Fitting a minibinder to the helical face of a PhoU domain

How does a small protein hold on to a surface where exposed hydrophobic side chains lie among acids and bases? Covering the hydrophobic parts can favor binding, but a nearby charge that loses its water needs a partner in return. That is the problem posed by our target, a PhoU domain-containing protein from unclassified Candidatus Omnitrophota.

The target sequence, possibly one domain of the protein, is: MKDKLTTSLRQMSGTVVEMLQLIYQGLMENDAHYLNSALNKERIIDDLEKRVTTTIVGIAKTLDEKERKGFVLLEQTAQNFERMGDEMRSLIERIEIKIAEKLLFSDIGVEQYKEVFNKMHESVNLITKFIAEGNNEFLDAVLKNGEQIRALIERYRLEHLERLTKGICDPRAANMYFDMLDFTGNIARHCTNIARIHKGE

The starting binder, 78 residues long, is: MDLEPADVYRFLREAARAGVSLDAVAPDAGYLKSAILMAAFDDDEELVRALIRVYARYPGRERKARRLERLIRRLRFR

Computed backbone of the complex, before any changes:
């Protein structure tokens, strides 16, 4: 039964990676077709999370307290993937608006966002490797990377605000850039949450 | 503060027994769902219902809360 749940977690992580690739491509190419493809995959994450919960509730009577703790850990992992899916849906919605209204970020803002996105993607890749291999070094790397992402987002939010006050950035795009940083940081935070709950074991 | 799901569950159970508003001490939605599952494992139907009511108030969780309640009732409480 744990093997089935672990397989579901691998499928969830793989789906998140696929969505991130599509989101990035849609953003870089200003192409809503990639975003629509990513949005369609979010349903897979939701369905898998429901299946994990149903499985755990269905076998609960056969579990002793030690086994229950292990299954709760897997359920929390699945919840964090589902929460990443929610964040990606919000991110997709913002990028769709950006494309449709032809909103532009400064060149520096784009490069800063790409850096944050790619570091978050690295955290997802590290979680994927942990699920596949079980090596705690991946969890330590996620925790370290998460702190770096938080610091970058804090810095880049201030630098974006400065560009707005100098008239460098389109005010119509201002809140969208902040929102995109927030959703991207939230995805990274869910990776950090997974790492923390598995290290606390 | 990184609390274990079991510690959060025990805290919520004791808070409910003491008559403390569970809304006032509600944790993150993930910890709350874990607490609901643990209450169900302990066959504490009253606590399950109380925690589900709190969970349903989280953004985007109303439908998930009703589905979880039906599932637990079907498989645990009938």
């Amino acid at each position: 039964m744990k093997d089935k749940l672990t397989t579901s977690l691998r499928q969830m992580s793989g789906t998140v990676v696929e969505m991130l690739q599509l989101i990035y491509q849609g953003l870089m190419e200003n192409d809503a077709h990639y975003l629509n493809s990513a949005l369609n995959k979010e349903r897979i994450i939701d369905d898998l999370e429901k299946r994990v919960t149903t499985t755990i509730v269905g076998i609960a009577k056969t579990l002793d307290e030690k086994e229950r703790k292990g299954f709760v850990l897997l359920e929390q992992t699945a919840q964090n993937f589902e929460r990443m899916g929610d964040e990606m849906r919000s991110l997709i919605e913002r990028i769709e608006i950006k494309i449709a209204e032809k909103l532009l970020f400064s060149d520096i803002g784009v490069e800063q966002y790409k850096e944050v996105f790619n570091k978050m993607h690295e955290s997802v890749n590290l979680i994927t490797k942990f699920i596949a291999e079980g090596n705690n070094e991946f969890l330590d790397a996620v925790l370290k990377n998460g702190e770096q992402i938080r610091a970058l987002i804090e810095r880049y939010r201030l630098e974006h605000l400065e560009r707005l006050t100098k008239g460098i950035c389109d005010p119509r795009a201002a809140n969208m850039y902040f929102d995109m940083l927030d959703f991207t940081g939230n995805i990274a935070r869910h990776c950090t949450n997974i790492a923390r709950i598995h290290k606390g074991e | 503060m990184d609390l274990e799901p079991a510690d959060v569950y025990r805290f919520l159970r004791e808070a409910a027994r003491a008559g403390v508003s569970l809304d006032a001490v509600a944790p993150d939605a993930g910890y709350l769902k874990s607490a609901i599952l643990m209450a169900a494992f302990d066959d504490d139907e009253e606590l399950v219902r109380a925690l589900i009511r709190v969970y349903a108030r989280y953004p985007g969780r109303e439908r998930k809360a009703r589905r979880l309640e039906r599932l637990i009732r079907r498989l645990r409480f009938r």

Every structure and every shift in binding described here comes from calculation, and none from experiment. The binder meets the target mainly through its second and fourth helices. Each trial alters the working design, meaning the best one so far, and is compared with it.

We begin with lysine 33 to leucine, and the binder is predicted to bind much more weakly. Lys33, on helix 2, forms salt bridges with the target's Glu49 and Glu75 and a hydrogen bond to its Thr53. Leucine can do neither, and the variant has no reliable docked structure. The likely lesson is that these acids need a positive partner.

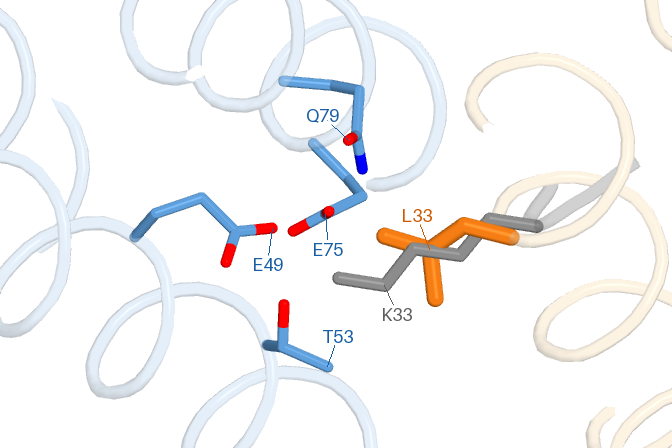
Binder lysine 33 to leucine, with the old side chain gray, the new one orange, and the target's Glu49, Thr53, Glu75 and Gln79 blue. Only one of the repeated predictions is pictured each time, with dashes for its possible hydrogen bonds; a bond that most other predictions lack is treated as absent in the text.

Next come alanine 29 to methionine, glycine 30 to asparagine and leucine 71 to alanine, and predicted binding is essentially unchanged. On helix 2, Met29 rests against the target's Arg83, while Asn30 adds hydrogen bonds to its Gln79 and Asn80. On helix 4, Ala71 gives up most of leucine's contact with the target's Thr53, Thr54 and Val57. Gains and losses may cancel, and we keep none of these changes.

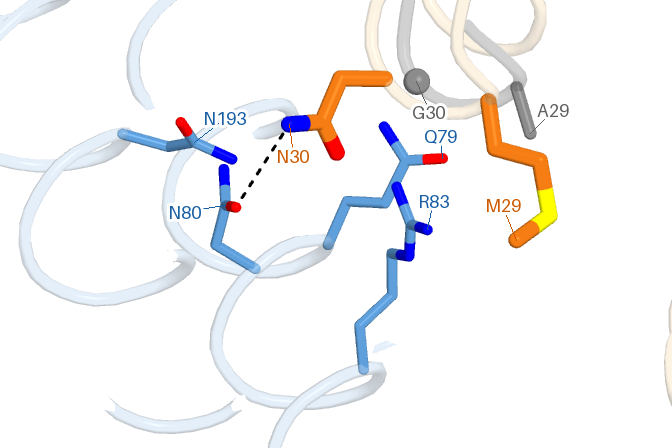
Binder glycine 30 to asparagine and alanine 29 to methionine, near the target's Gln79, Asn80 and Arg83.

Leucine 37 to methionine with arginine 67 to glutamine also leaves predicted binding about where it was. The flexible methionine on helix 2 keeps leucine's contact with the target's Glu75 and reaches its Thr53 and Ile56. Position 67, on helix 4, loses only a glancing touch with the target's Lys50. The wider contact brings no evident benefit, so the pair is dropped.

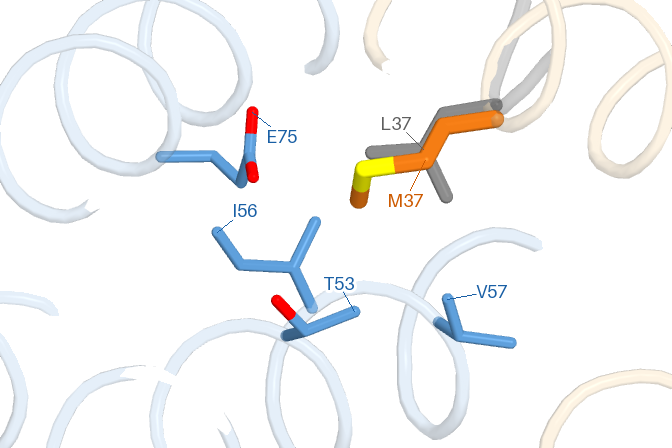
Binder leucine 37 to methionine, beside the target's Thr53, Ile56, Val57 and Glu75.

With aspartate 2 to glutamate, predicted binding holds steady. Asp2, near the binder's amino terminus, only grazes the target's Arg196, and the longer acid finds no lasting partner. The aspartate stays.

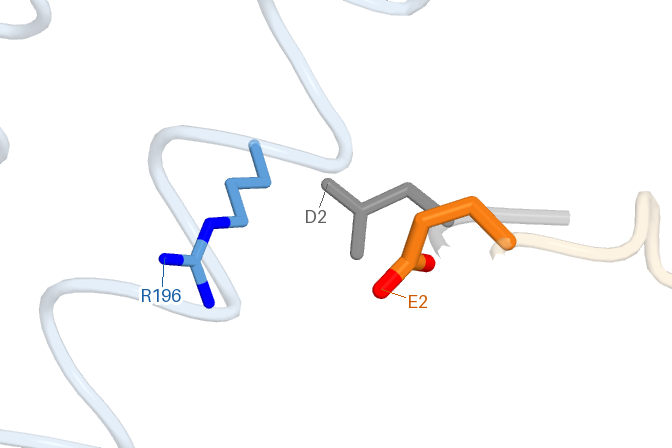
Binder aspartate 2 to glutamate, with the target's Arg196.

Now we try methionine 38 to tyrosine, and this design is predicted to bind more tightly. Both side chains lie against the target's Val72 from helix 2. The binder's Phe41 now joins them there, although its Gly30 loses a backbone hydrogen bond to the target's Gln79. A broad, rigid ring plausibly covers the valine better than a flexible chain does. Tyr38 enters the working design.

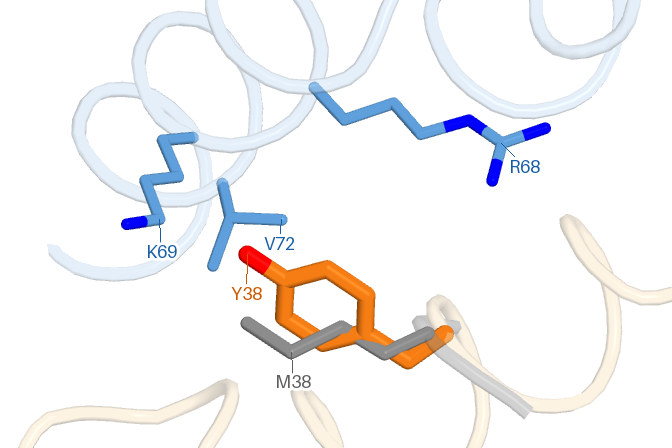
Binder methionine 38 to tyrosine, near the target's Arg68, Lys69 and Val72.

When we combine lysine 33 to leucine, arginine 61 to methionine and leucine 68 to alanine, predicted binding is sharply reduced. Besides the bonds made by Lys33, this removes the salt bridges from Arg61, on helix 4, to the target's Glu82 and Asp86. Binder Leu68 had only brushed the target's Thr53. No dependable complex emerges, but the Lys33 change was damaging alone, so we cannot tell what the others add.

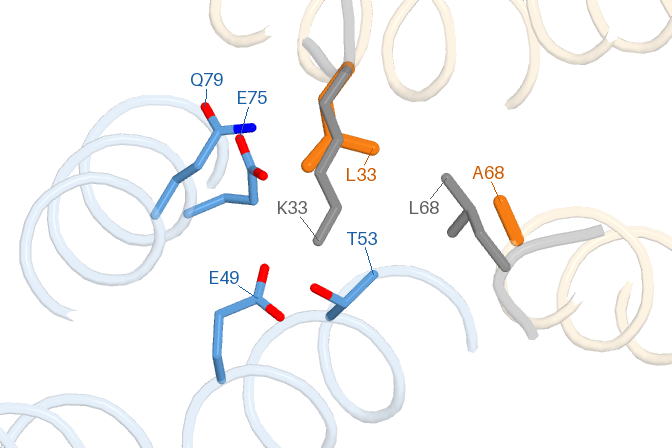
Binder lysine 33 to leucine and leucine 68 to alanine, with the target's Glu49, Thr53, Glu75 and Gln79.

Lysine 64 to tyrosine gives a binder predicted to bind more weakly. From helix 4, Lys64 pairs with the target's Asp46 and Glu82. Tyrosine instead lies against the target's Lys50 and Thr53 and makes hydrogen bonds to its Thr54 and nearby backbone. Meanwhile, binder Lys33 loses its bonds to the target's Thr53 and Glu75. The new contacts apparently cannot repay the lost charge pairing, and we keep the lysine.

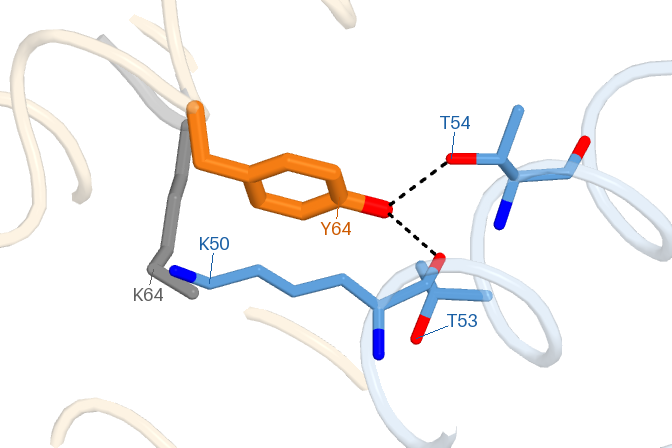
Binder lysine 64 to tyrosine, with the old binder laid onto the new pose beside the target's Lys50, Thr53 and Thr54.

Leucine 71 to phenylalanine together with arginine 76 to threonine brings a large drop in predicted binding. Both sit on helix 4. The ring at 71 trades contact with the target's Thr53 for its Val57. Arg76 had stretched across the target's Val57, Ala60 and Lys61, whereas threonine offers just a backbone hydrogen bond to that lysine. Removing a repulsion between positive charges sounds helpful, but the lost packing may matter more, or the ring may fit poorly.

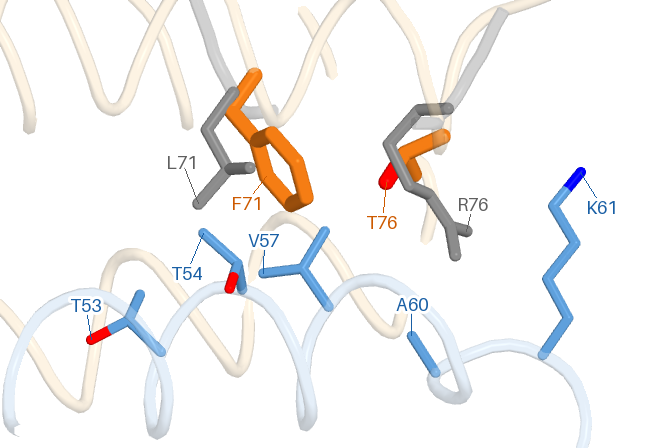
Binder leucine 71 to phenylalanine and arginine 76 to threonine, along the target's Thr53, Thr54, Val57, Ala60 and Lys61.

For tyrosine 38 to glutamine with leucine 75 to glutamate, predicted binding is reduced. Glutamine scarcely reaches the target's Val72, and binder Asp42 loses its salt bridge to the target's Arg68. Glu75 on the binder's helix 4 gains a backbone hydrogen bond to the target's Lys61, but puts a charge against its Val57, where leucine had been. Either change could be costly, since each makes a hydrophobic contact more polar.

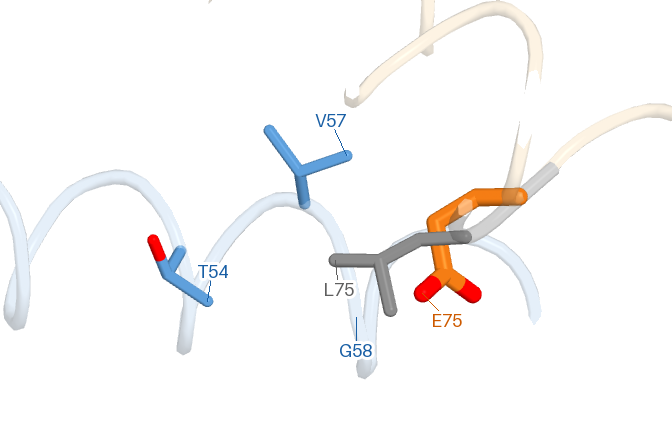
Binder leucine 75 to glutamate, against the target's Thr54, Val57 and Gly58.

With aspartate 2 to arginine and alanine 40 to valine, the binder is predicted to bind much more tightly. Asp2 had no stable contact, but arginine reaches the target's Ile197 and Glu201, where its long, positive side chain should suit a hydrophobic residue beside an acid. Val40, on helix 2, newly skims the target's Val57 and Ala60, and binder Leu37 now meets the target's Ile56. We cannot divide the credit, and both changes join the working design.

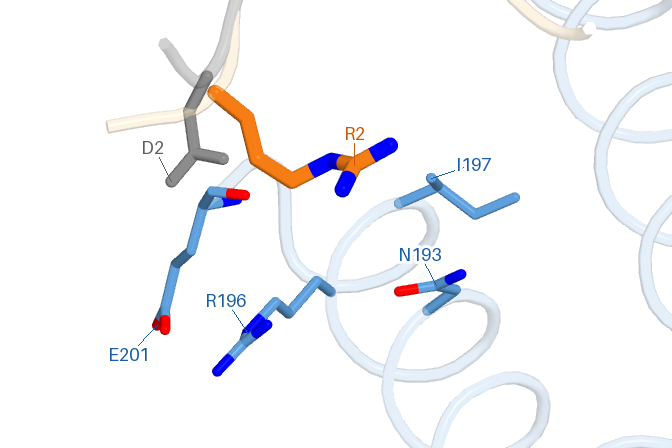
Binder aspartate 2 to arginine, near the target's Asn193, Arg196, Ile197 and Glu201.

Arginine 67 to glutamate makes no appreciable difference to predicted binding. In this working design Arg67 has no steady partner, and glutamate only brushes the target's Lys50. Nearby, binder Arg63 picks up a salt bridge to the target's Asp46. Position 67 seems to tolerate either charge, and the arginine stays for now.

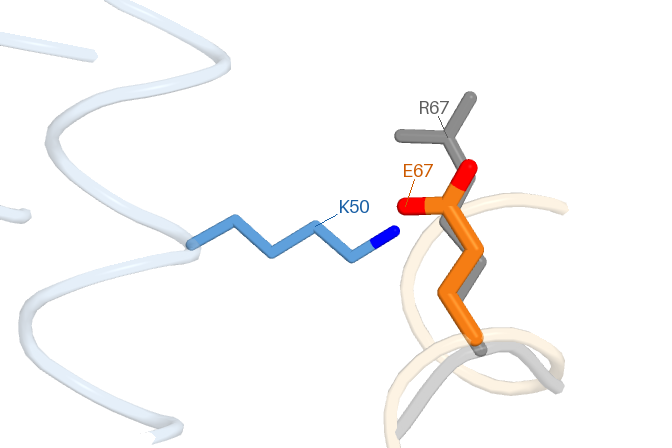
Binder arginine 67 to glutamate, beside the target's Lys50.

After proline 5 to alanine, predicted binding is about the same. Pro5, on helix 1, rests on the target's Val72, while alanine makes only faint contact with that valine and the target's Gln76. Perhaps binder Tyr38 and Phe41 already cover the spot well enough. We retain the proline.

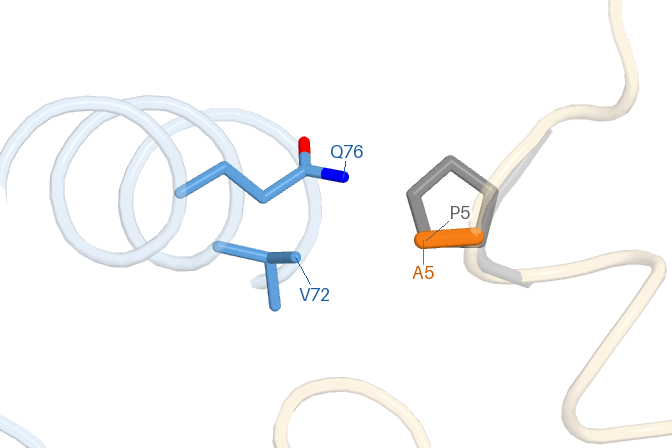
Binder proline 5 to alanine, facing the target's Val72 and Gln76.

The next trial joins arginine 2 to valine, leucine 37 to valine and tyrosine 38 to glutamate, and predicted binding falls steeply. Val2 touches the target's Arg196 in place of its Ile197 and Glu201, and the shorter Val37 no longer reaches the target's Ile56. Glu38 forms a salt bridge with the target's Arg68 but abandons its Val72. The new charge pair probably cannot replace so much packing, though no single change can be blamed.

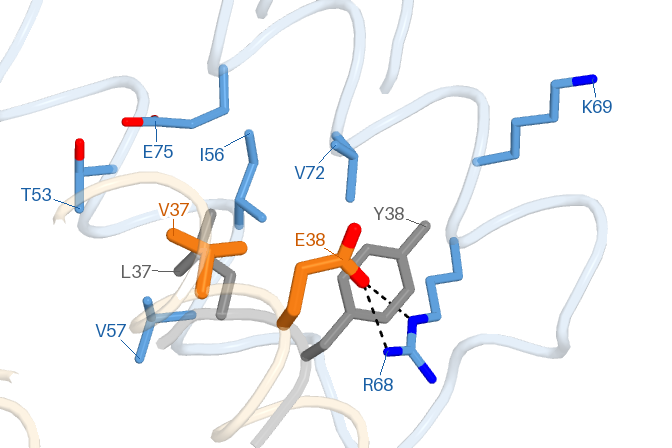
Binder leucine 37 to valine and tyrosine 38 to glutamate, with target residues including Ile56, Arg68, Val72 and Glu75.

Putting proline 5 to alanine together with arginine 67 to glutamate leaves predicted binding effectively unchanged. As before, Ala5 loosens the contact with the target's Val72, and Glu67 just grazes its Lys50. These separately neutral changes are neutral together, and the working design stands.

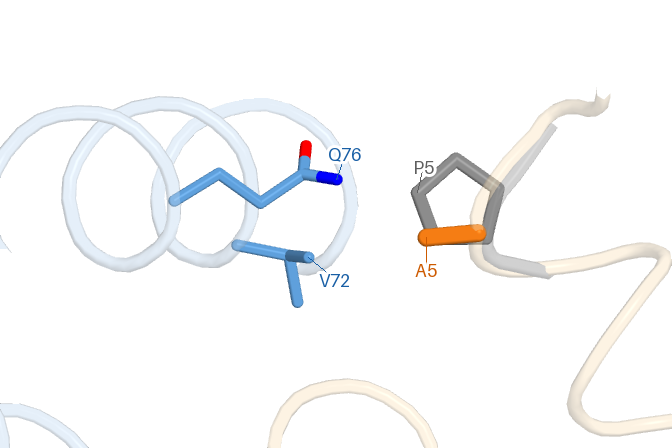
Binder proline 5 to alanine, shown with the target's Val72 and Gln76.

Alanine 18 to serine has little effect on predicted binding. Neither side chain at this helix 1 position makes lasting contact with the target, so the added hydroxyl has no partner there. We keep the alanine.

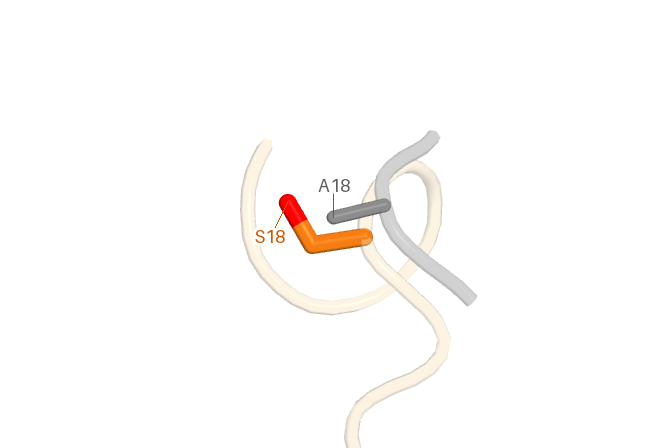
Binder alanine 18 to serine, with no target residue close enough to draw.

With serine 34 to valine, valine 40 to proline and leucine 71 to phenylalanine, the design is predicted to bind far more weakly. Valine cannot make the hydrogen bond from Ser34 to the target's Gln76, proline may distort helix 2, and phenylalanine adds bulk where leucine meets the target's Thr53 and Thr54. The variant settles into no trustworthy arrangement with the target, so these explanations remain conjecture.

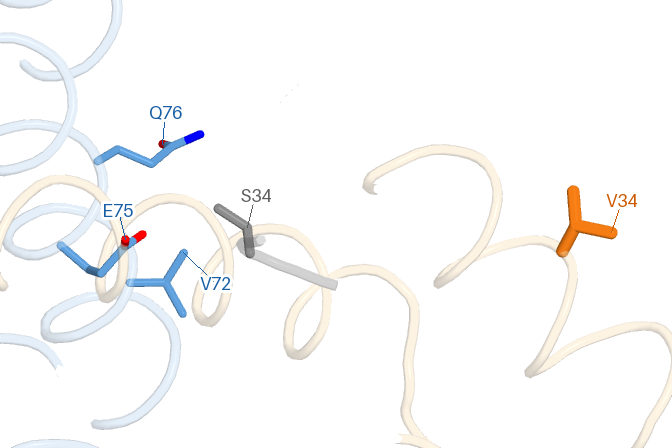
Binder serine 34 to valine, with the variant laid onto the earlier design's pose near the target's Val72, Glu75 and Gln76.

We then combine serine 21 to proline, arginine 67 to glutamate and isoleucine 72 to valine, and predicted binding is improved. Position 21 lies in a loop that makes no steady target contact, and proline may stiffen it. Binder Val72, on helix 4, keeps isoleucine's contact with the target's Val57. Glu67 sits awkwardly near the target's Asp46, but binder Arg63 now pairs with that acid, and binder Lys64 exchanges a salt bridge to the target's Glu82 for one to its Glu49. Since Glu67 alone was neutral, the gain probably involves the other changes. All three are carried forward.

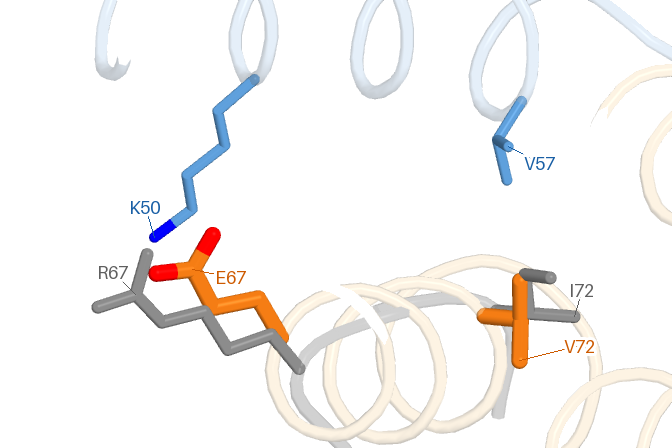
Binder arginine 67 to glutamate and isoleucine 72 to valine, with the target's Lys50 and Val57.

For phenylalanine 11 to leucine, valine 48 to alanine and arginine 73 to aspartate, predicted binding is reduced. These positions, on helices 1, 3 and 4, have no steady target contacts before or after, so direct contacts do not explain the result. Yet binder Val72 slips off the target's Val57, and binder Arg76 stops lying against the target's Lys61. The changes may disturb how the binder's own helices are held, and we leave them out.

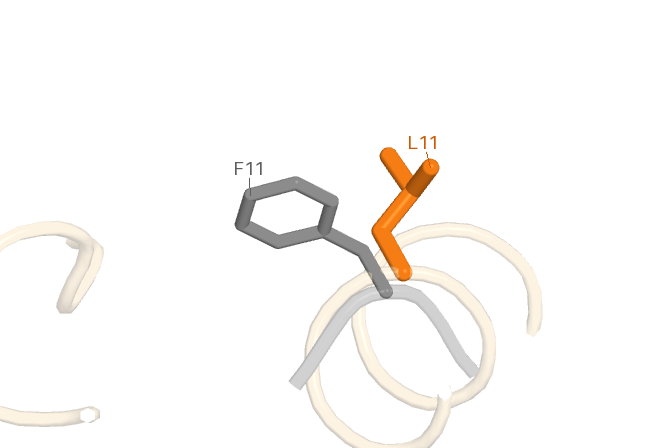
Binder phenylalanine 11 to leucine, with no target residue near enough to draw.

The best design overall therefore carries Arg2, Pro21, Tyr38, Val40, Glu67 and Val72. It has a confidently modelled interface and is predicted to bind much more tightly than the starting binder.

Its sequence is: MRLEPADVYRFLREAARAGVPLDAVAPDAGYLKSAILYAVFDDDEELVRALIRVYARYPGRERKARELERLVRRLRFR

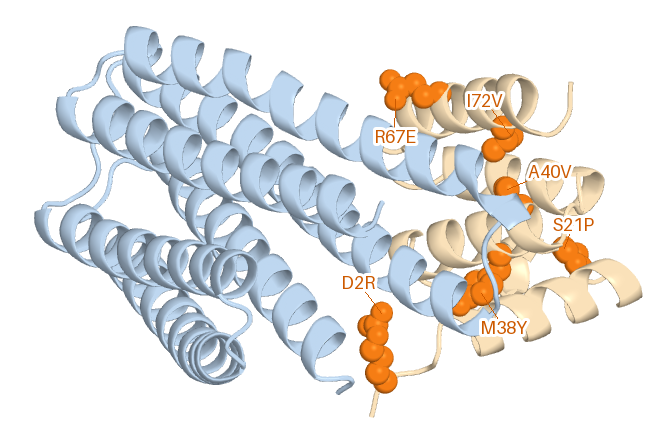
The whole final complex, with the target pale blue, the binder pale orange, and side chains that differ from the start as orange spheres.

So what does this target want? The predictions favor positive side chains facing its acids. The clearest cases are binder Lys33, between the target's Glu49 and Glu75, and binder Lys64, near its Asp46 and Glu49. Binder Arg61 and Arg63 extend that pattern, while binder Asp42 answers the target's Arg68, though none of these three is tested alone.

They also favor hydrophobic cover beside those charges. That means tyrosine at binder position 38 over the target's Val72, with Leu37 and Phe41 from the same helix against the target's Ile56. From helix 4, Leu71, Val72, Leu75 and the long Arg76 line the stretch from the target's Thr53 to Lys61. Arginine at binder position 2, reaching the target's Ile197, is favored together with valine at 40. Binder positions 5, 18 and 67 tolerate the replacements tried.

Above all, the predictions argue against giving up the lysines at 33 and 64 for uncharged, hydrophobic side chains. More tentatively, because these changes came in groups, they discourage glutamine or glutamate at 38, an acid at 75, phenylalanine at 71, a short side chain at 76, proline within helix 2, and trimming hydrophobic residues that may support the binder's own fold.